# Helices on an arginine-flanked hydrophobic patch: designing a minibinder for an HpcH/HpaI aldolase-family protein

The target is the HpcH/HpaI aldolase/citrate lyase domain-containing protein from Herpetosiphon, possibly a single domain of it. Its family includes enzymes that make or break carbon–carbon bonds.

The target's sequence is: MPIDLAPHNPYGLTLTNAVLGRCGGFGAGTDRLANMANLGAIITDPLGTRDQALQLLPTTGGVLYRSSTRTWRRAQRDAAHWQTLNLPVLLTLQPRNLQDLQELLRNLQEGEWAAVVLDVEQSGELQHLVRWVELVRNQWEAPLLLQVATDQISQLTSIPQSIDGIMLGSGPRAKHGEHYGRLLGPAIEPLLLWGVERLRELSNTSLICSAASLASLASLQALGVQAIVLDSLLWTTSTHDVAQIHFNQQ

The site poses a mixed chemical problem. Its greasy floor comes from L56, L57, P58 and V63, with L184 nearby and the broad aromatic face of W235 to one side. Around this lie the positive charges of R32, R70 and R74, and loops whose backbone polar groups need partners. A binder must therefore bury oil, answer charge and satisfy backbone, all with a small surface.

The starting binder is a 65-residue helical minibinder: SSYVEGILRYLIEEAGDARQVAINVIALSVFNPEFLKNVMRFLEENAEEDRDFREVLEALRRELS

A model of the two together, with the target as the first chain:
């Protein structure tokens, strides 16, 4: 049965199933994702104002993570490949600040994307969130999802009304030696579960959550999460086993 | 096993050196412990025929020792 992640948006965000694949953190997932037709949607690598390579550092119980980013030039090359998948494509914008957002929006056009994901995980402050959302909404009427990290939830006093859904992605900012990033891995699953409850207290919009392990899917479903995002699991699990993952089915 | 080859080719291309590829594989195994086993099996079966895979296998053995 299809699921609509943006039931109050006139365009809707209707997916064949509630398992989303993110090619984000790995950049080169385009060839691999072409073989995963059972996903409900594809989420692009984050767009930023310059290309940035993925960085992963193993730590006790987790990974210190810095996402890759793509410029529009590189993202447009990758997008031509994504169009061959015949799946909804969700475009991720990852501005660091308002100036980045304005630059990224200059190339945004209706019609190619099923939704925009406004990823604010690189922002140090969310006090300008309403203004960021307004800038996107000035030119984007289709579904808009807000992506936050677990340590940003305390900065949210409300969710802007024009947001169609909230995506909970990464763990807190962290340091390992001279490197900075966000913590990912099984150790952040309790933070994701806690964060989903907090977000539900703020809003009735659709909730989407990263799945760092398959063990947490039942708990996420019980907490009212409508869809999950596979990223590192997508890359570390065989295509056959990914096709067996089910979420929020009747 | 074909998904392992695809991921390894990507990591080799992006990192540009075998030690960094090994570090990335180890980090990814945090998300799925079977991934490292599958990578090691693939490399042990294919490294004789591919220099890049041989270099990654040697780097993985060093990082894991």
């Amino acid at each position: 049965m299809p699921i609509d992640l943006a039931p109050h948006n006139p365009y809707g965000l209707t997916l064949t199933n509630a398992v989303l694949g993110r090619c984000g953190g790995f950049g080169a997932g385009t060839d691999r994702l072409a073989n995963m037709a059972n996903l409900g949607a594809i989420i692009t690598d984050p767009l930023g104002t310059r290309d940035q390579a993925l960085q992963l550092l193993p730590t006790t119980g987790g990974v210190l993570y810095r996402s890759s980013t793509r410029t529009w030039r590189r993202a447009q090359r990758d997008a031509a490949h994504w169009q061959t998948l015949n799946l909804p494509v969700l475009l991720t914008l990852q501005p660091r600040n308002l100036q980045d957002l304005q630059e990224l929006l200059r190339n945004l056009q209706e019609g190619e994307w099923a939704a925009v994901v406004l990823d604010v995980e690189q922002s140090g402050e969310l006090q300008h969130l309403v203004r960021w959302v307004e800038l996107v909404r000035n030119q984007w009427e289709a579904p808009l999802l807000l992506q936050v990290a677990t340590d940003q939830i305390s900065q949210l006093t409300s969710i802007p009304q024009s947001i169609d859904g909230i995506m909970l992605g990464s763990g807190p900012r962290a340091k390992h030696g001279e490197h900075y990033g966000r913590l990912l891995g099984p150790a952040i699953e309790p933070l994701l579960l806690w964060g989903v409850e907090r977000l539900r207290e703020l809003s009735n919009t659709s909730l989407i959550c990263s799945a760092a392990s398959l063990a947490s899917l039942a708990s996420l479903q019980a907490l009212g999460v409508q869809a999950i995002v596979l990223d590192s699991l997508l890359w570390t699990t065989s295509t056959h086993d990914v096709a067996q993952i089910h979420f929020n089915q009747q | 096993s074909s998904y392992v080859e695809g991921i390894l080719r990507y990591l080799i291309e992006e990192a540009g050196d075998a030690r960094q590829v090994a570090i990335n594989v180890i980090a990814l195994s945090v998300f799925n412990p079977e991934f490292l086993k599958n990578v090691m099996r693939f490399l042990e079966e294919n490294a004789e025929e591919d220099r890049d895979f041989r270099e990654v296998l040697e780097a993985l053995r060093r990082e894991l020792s």

In its model, helix 1 lies near the arginines and loops: binder Y10 packs against target F26 and A28, while E14 forms a salt bridge with R74. Helix 2 covers the greasy floor with A27, L28, V30 and F31. N32, in the loop that follows, hydrogen-bonds to the backbone of T236, and F35 on helix 3 packs against the same residue.

All structures here, and all verdicts on binding, are computed; none comes from an experiment. Each candidate was compared with the best design so far.

## 1. N24L and E49R

The first candidate paired N to L at position 24 with E to R at position 49. On helix 2, N24 made only slight contact with target L56; E49 had no lasting contact with the target.

Next to the best design so far, this candidate was predicted to bind equally well, so the starting design was kept. L24 still only grazed L54 and L56, and R49 remained without a partner. Several contacts elsewhere disappeared, including E14's salt bridge with R74, yet the prediction hardly moved; the contacts do not explain why.

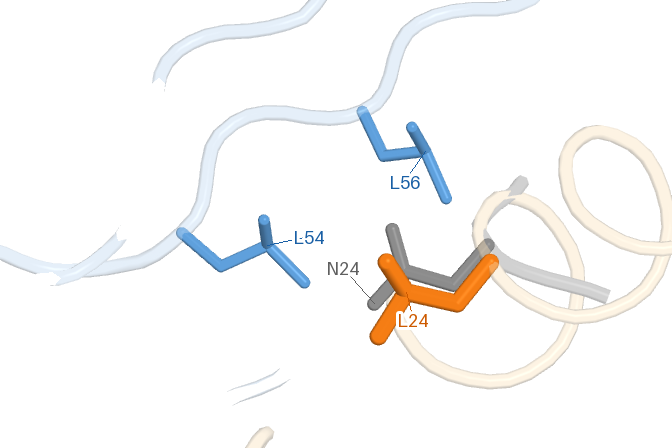
N24L in close-up, with the old side chain gray, the new one orange and target residues L54 and L56 blue. These views use one predicted model apiece and draw its polar contacts as dashes; the discussion ignores those that don't recur across predictions.

## 2. Y3Q

The next replacement was Y to Q at position 3, in the loop before helix 1. Y3 had lain across target residues R32, T236, T237 and S238.

The interface was modelled as plausibly as stable as before, and Y3 stayed. Q3 gave up the aromatic packing but hydrogen-bonded to the backbone of T237, and F31 picked up contact with T236. Polar bonding may have made up for the lost aromatic surface.

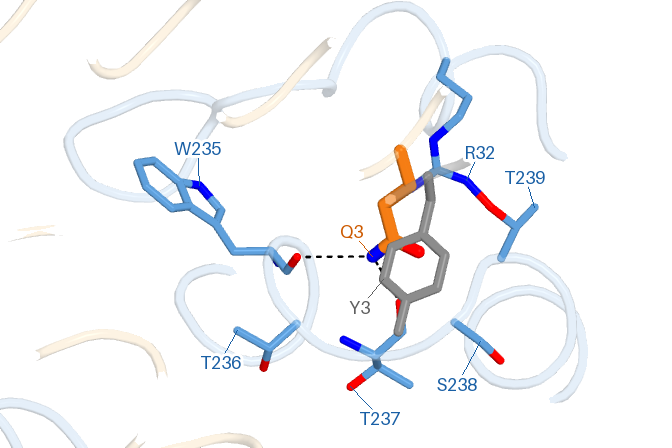
Y3Q in close-up, with target residues R32, W235, T236, T237, S238 and T239.

## 3. Y10L and V30W

This candidate combined Y to L at position 10 with V to W at position 30. Y10, on helix 1, packed against target F26 and A28; V30, on helix 2, covered G62 and V63.

The pair was predicted to leave the binder no more or less sticky toward the target, and neither replacement was carried forward. L10 reached F26, G29, R32 and L33, while W30 spread over T60, G61, G62 and V63. E14 lost its salt bridge with R74, but E13 gained one with R32. Gains and losses may simply have balanced.

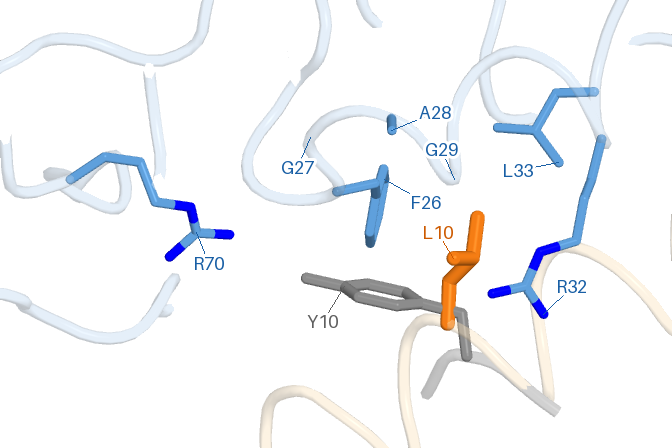
Y10L in close-up, with target residues F26, G27, A28, G29, R32, L33 and R70.

## 4. I26V and N32Q

Here I to V at position 26 came with N to Q at position 32. I26 only brushed target P58 from helix 2. N32 packed on T236 and hydrogen-bonded to its backbone.

The effect on binding, judged against the best design so far, was a predicted reduction, so both original residues stayed. Neither new side chain could be placed reliably in the model. Q32 keeps the amide but is longer, which may upset a closely fitted polar contact; the pairing leaves the blame unassigned.

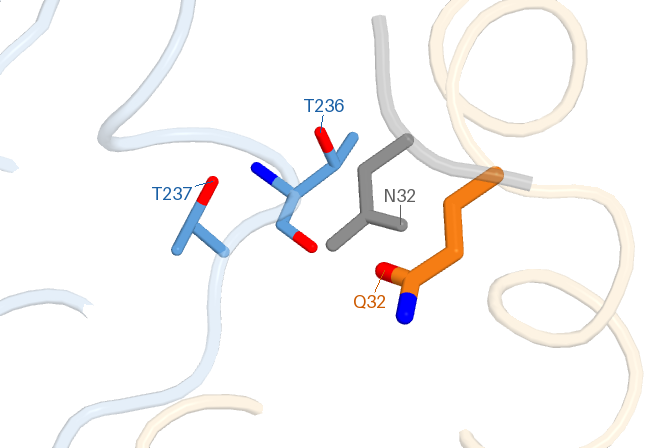
N32Q in close-up, with target residues T236 and T237.

## 5. A15H

The replacement was A to H at position 15 on helix 1, where alanine had no lasting contact with the target.

This candidate was computed to be probably tighter than the best design so far, and it took over that place. H15 hydrogen-bonded to the backbone of L54, a bond that alanine's methyl group cannot make. L11 also gained packing on F26, and F31 on T236. The added polar contact is a likely contributor.

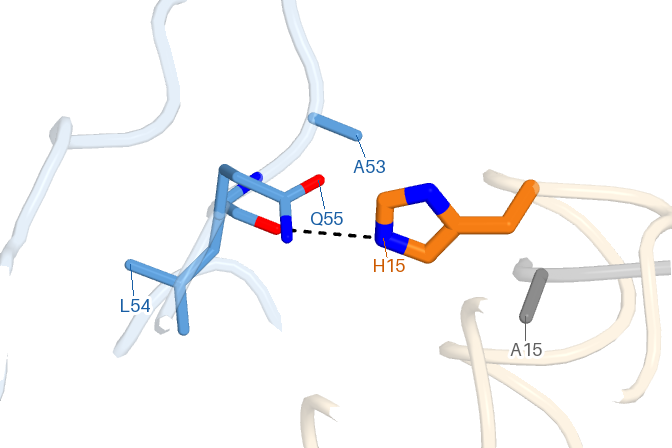
A15H in close-up, with target residues A53, L54 and Q55.

## 6. A27K

With H15 in place, A was changed to K at position 27. The small A27 sat on helix 2 against target L56, L57, P58 and V63.

Next to the best design so far, the variant was predicted to bind far worse, and A27 was retained. The model gave no trustworthy placement for K27. A long, charged side chain is poorly suited to a wholly nonpolar patch, which probably accounts for much of the loss.

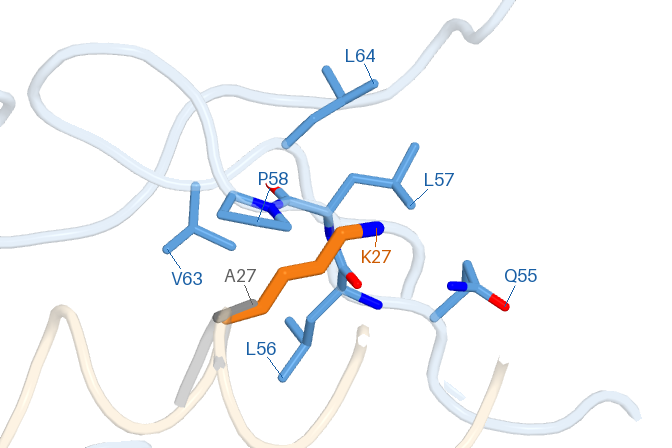
A27K laid onto the earlier design's pose, with target residues Q55, L56, L57, P58, V63 and L64.

## 7. I7P

Next came I to P at position 7 on helix 1. I7 packed against target F26 and W235.

The interface was modelled as plausibly more stable, so P7 joined H15 in the best design so far. P7 kept its packing on W235 but not on F26. Y10 gained contact with R70, while L11 lost F26 and F31 lost T236. With more packing lost than gained, the contacts do not explain the improvement.

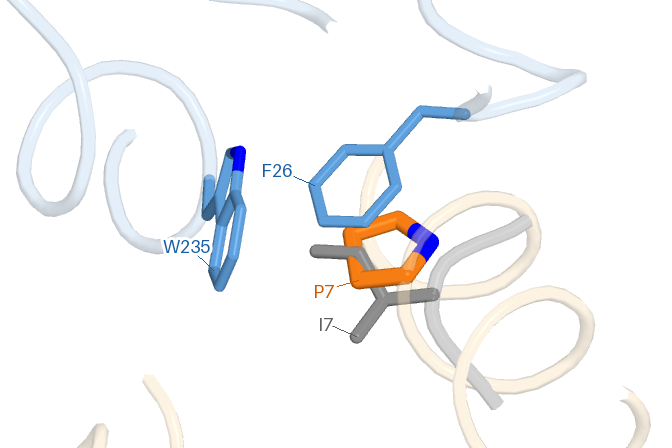
I7P in close-up, with target residues F26 and W235.

## 8. F35E

The replacement was F to E at position 35 on helix 3, where the aromatic ring packed against target T236.

The change was predicted to make the binder far less sticky toward the target, and F35 was kept. E35 had no dependable position in the model. Swapping a large nonpolar ring for a negative charge probably removed packing without providing a partner.

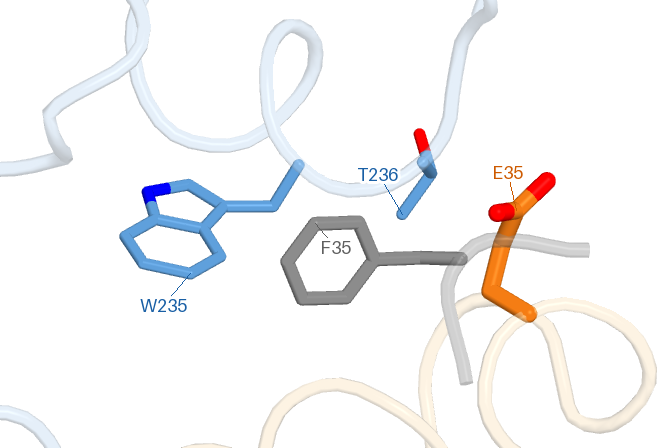
F35E in close-up, with target residues W235 and T236.

## 9. Y10W and F31L

This candidate joined Y to W at position 10 with F to L at position 31. Y10 packed on target G25, F26 and R70 and hydrogen-bonded to R70. F31, on helix 2, packed on V63, L184, G185 and S232.

The effect on binding was a predicted reduction, and the best design so far stood. W10 moved to G24, L54 and W235, losing the hydrogen bond to R70; L31 held on to V63 and L184. The lost polar contact may matter, but the two replacements cannot be separated here.

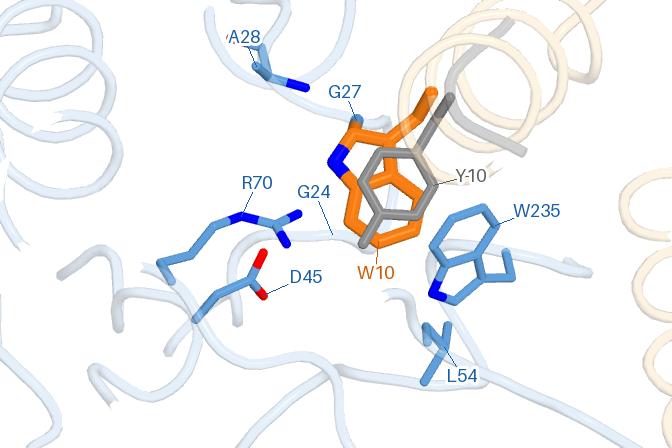
Y10W in close-up, with target residues G24, G27, A28, D45, L54, R70 and W235.

## 10. A27Y

Position 27 was revisited with A to Y. As before, A27 lay against target L56, L57, P58 and V63.

The variant was computed to be probably much looser than the best design so far, so alanine remained. Y27 touched only L56 and P58. E14's salt bridge with R70 and the hydrogen bonds from H15 and N24 to the target backbone also vanished. The ring is probably too bulky for this close contact.

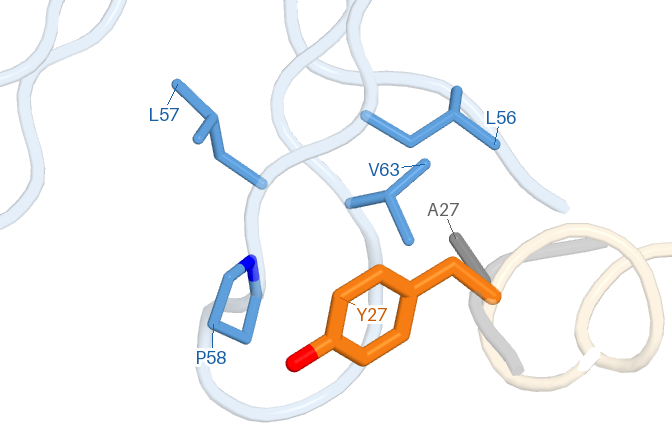
A27Y in close-up, with target residues L56, L57, P58 and V63.

## 11. I23A and N32D

The pair was I to A at position 23 and N to D at position 32. I23 packed on target L57 from helix 2; N32 still packed on T236 and hydrogen-bonded to its backbone.

Next to the best design so far, this candidate was predicted to bind far worse, and it was set aside. Neither new side chain was placed with confidence. Lost nonpolar surface at 23 and a new negative charge at 32 could each have hurt, in unknown proportion.

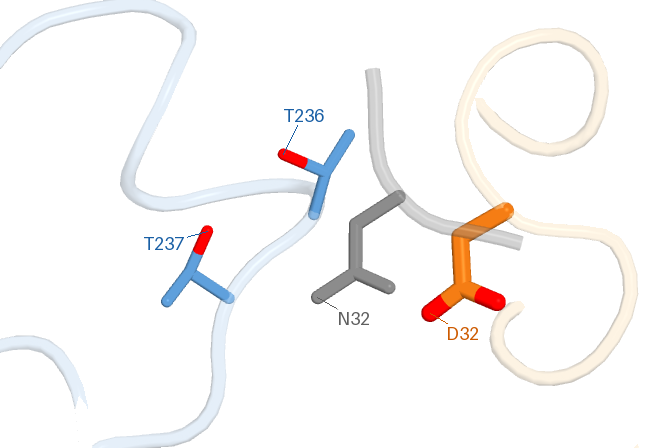
N32D in close-up, with target residues T236 and T237.

## 12. N32L

Now N was changed to L at position 32 alone, removing the side chain that packed on target T236 and hydrogen-bonded to its backbone.

The interface was modelled as plausibly much less stable, and N32 stayed. The position of L32 was uncertain. Leucine is similar in size to asparagine but cannot hydrogen-bond through its side chain, so the missing polar contact is the likely cause.

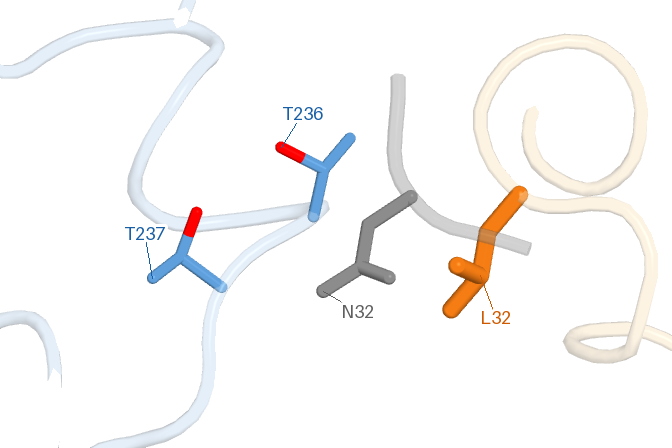
N32L in close-up, with target residues T236 and T237.

## 13. E14Y

The replacement was E to Y at position 14 on helix 1, where the glutamate formed salt bridges with target R70 and R74.

The binder was predicted to be neither more nor less sticky toward the target, and E14 was kept. Y14 hydrogen-bonded to both arginines and packed on them and on A53. These contacts plausibly offset the lost charge pairing.

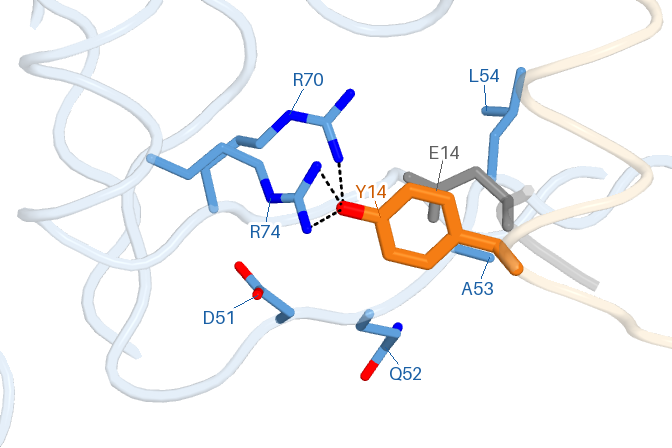
E14Y in close-up, with target residues D51, Q52, A53, L54, R70 and R74.

## 14. E13K and L28M

Here E to K at position 13 accompanied L to M at position 28. E13, on helix 1, made slight contact with target R74. L28, on helix 2, packed on L56, W235 and T236.

The effect on binding was a predicted reduction, so neither replacement was adopted. K13 found no lasting contact. M28 packed on F26 and T236 but lost L56 and W235, and Y10 lost R70. Positive charge near R74 and poorer packing at 28 are both possible causes.

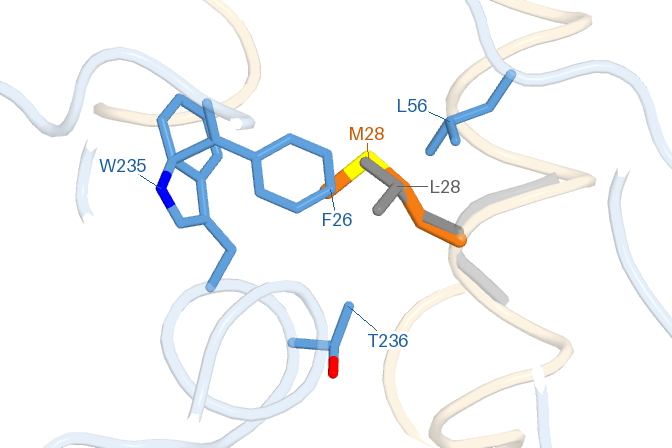
L28M in close-up, with target residues F26, L56, W235 and T236.

## 15. F35T

Position 35 was tested again, with F to T. F35 was still packed against target T236.

This candidate was computed to be probably looser than the best design so far, and the phenylalanine stayed. T35 hydrogen-bonded to the backbone of W235, but Y3 lost its contacts with T236. The new polar bond apparently did not repay the lost aromatic surface.

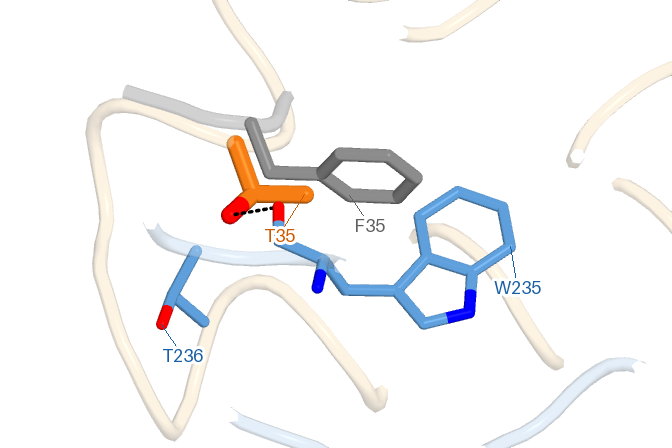
F35T in close-up, with target residues W235 and T236.

## 16. F31I

The replacement was F to I at position 31 on helix 2. F31 packed on target V63, L184, G185 and S232.

Next to the best design so far, the variant was predicted to bind equally well, and F31 was retained. I31 kept V63 and S232 but lost L184 and G185. A smaller nonpolar side chain seems to be tolerated here.

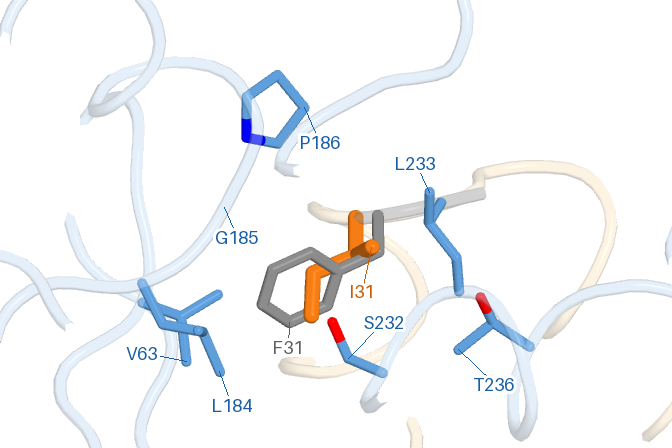
F31I in close-up, with target residues V63, L184, G185, P186, S232, L233 and T236.

## 17. S29G and F31L

This candidate combined S to G at position 29 with F to L at position 31. S29 had no lasting contact with the target from helix 2; F31 packed on V63, L184, G185 and S232.

The interface was modelled as plausibly more stable, and both replacements were adopted. G29 still made no lasting contact, while L31 kept V63 and L184. Y3 lost its contacts with T236. The contacts do not explain the gain, which belongs to the pair.

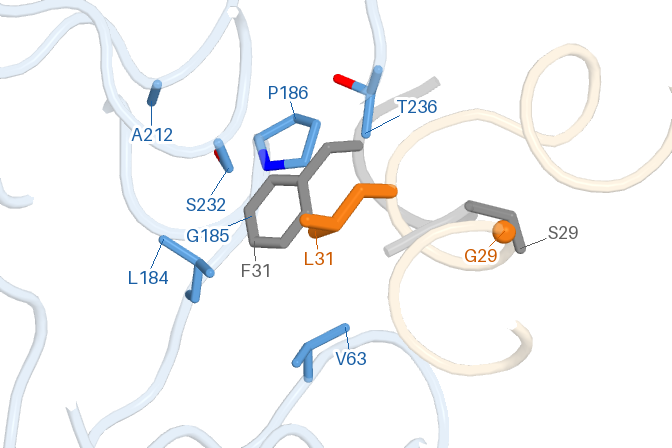
F31L and S29G in close-up, with target residues V63, L184, G185, P186, A212, S232 and T236.

## The resulting design

The last candidate was the overall best, predicted to bind far better than the starting design. It carries I7P, A15H, S29G and F31L: SSYVEGPLRYLIEEHGDARQVAINVIALGVLNPEFLKNVMRFLEENAEEDRDFREVLEALRRELS

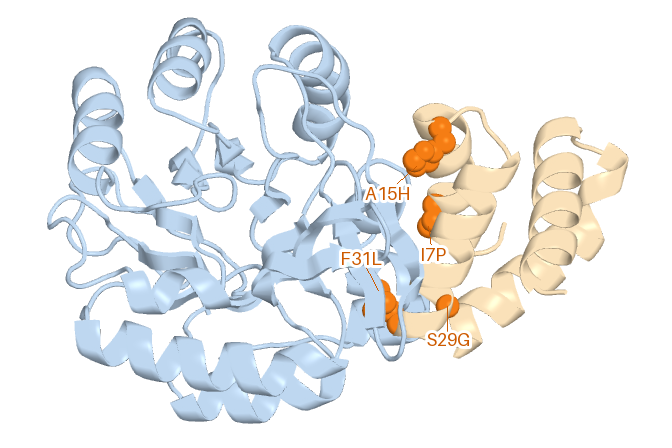
The whole final complex, with the target pale blue, the binder pale orange and the side chains that differ from the start as orange spheres.

## What this target wants from a binder

The predictions favor a nonpolar helix 2 against the target's L56, L57, P58 and V63. Position 27 should stay small: both lysine and tyrosine were predicted to be far worse than alanine. Position 31 needs nonpolar surface toward V63 and L184 but accepts some variety. Isoleucine matched phenylalanine, while leucine appeared in one weaker pair and one stronger pair, so its own effect is unsettled. Leucine at 28 and isoleucine at 23 look worth keeping, though each was tested only alongside another replacement.

Asparagine at 32 is the clearest polar requirement. Leucine alone was predicted to be far worse, and the pairs containing glutamine or aspartate also fell. Its hydrogen bond to the backbone of T236 is worth protecting. At 35, the predictions favor a large aromatic side chain near W235 and T236; threonine was worse and glutamate far worse.

Helix 1 should answer the polar rim. Histidine at 15 can reach the backbone of L54, and position 14 should engage R70 and R74, through either glutamate's charge or tyrosine's hydrogen bonds. Tyrosine at 10 combines packing with a hydrogen bond to R70, although its replacements were tested only in pairs. Proline at 7 was favored for reasons the contacts leave open, and position 3 tolerated glutamine.

The main things to avoid are bulk or charge at 27, loss of the asparagine at 32, and loss of the aromatic ring at 35.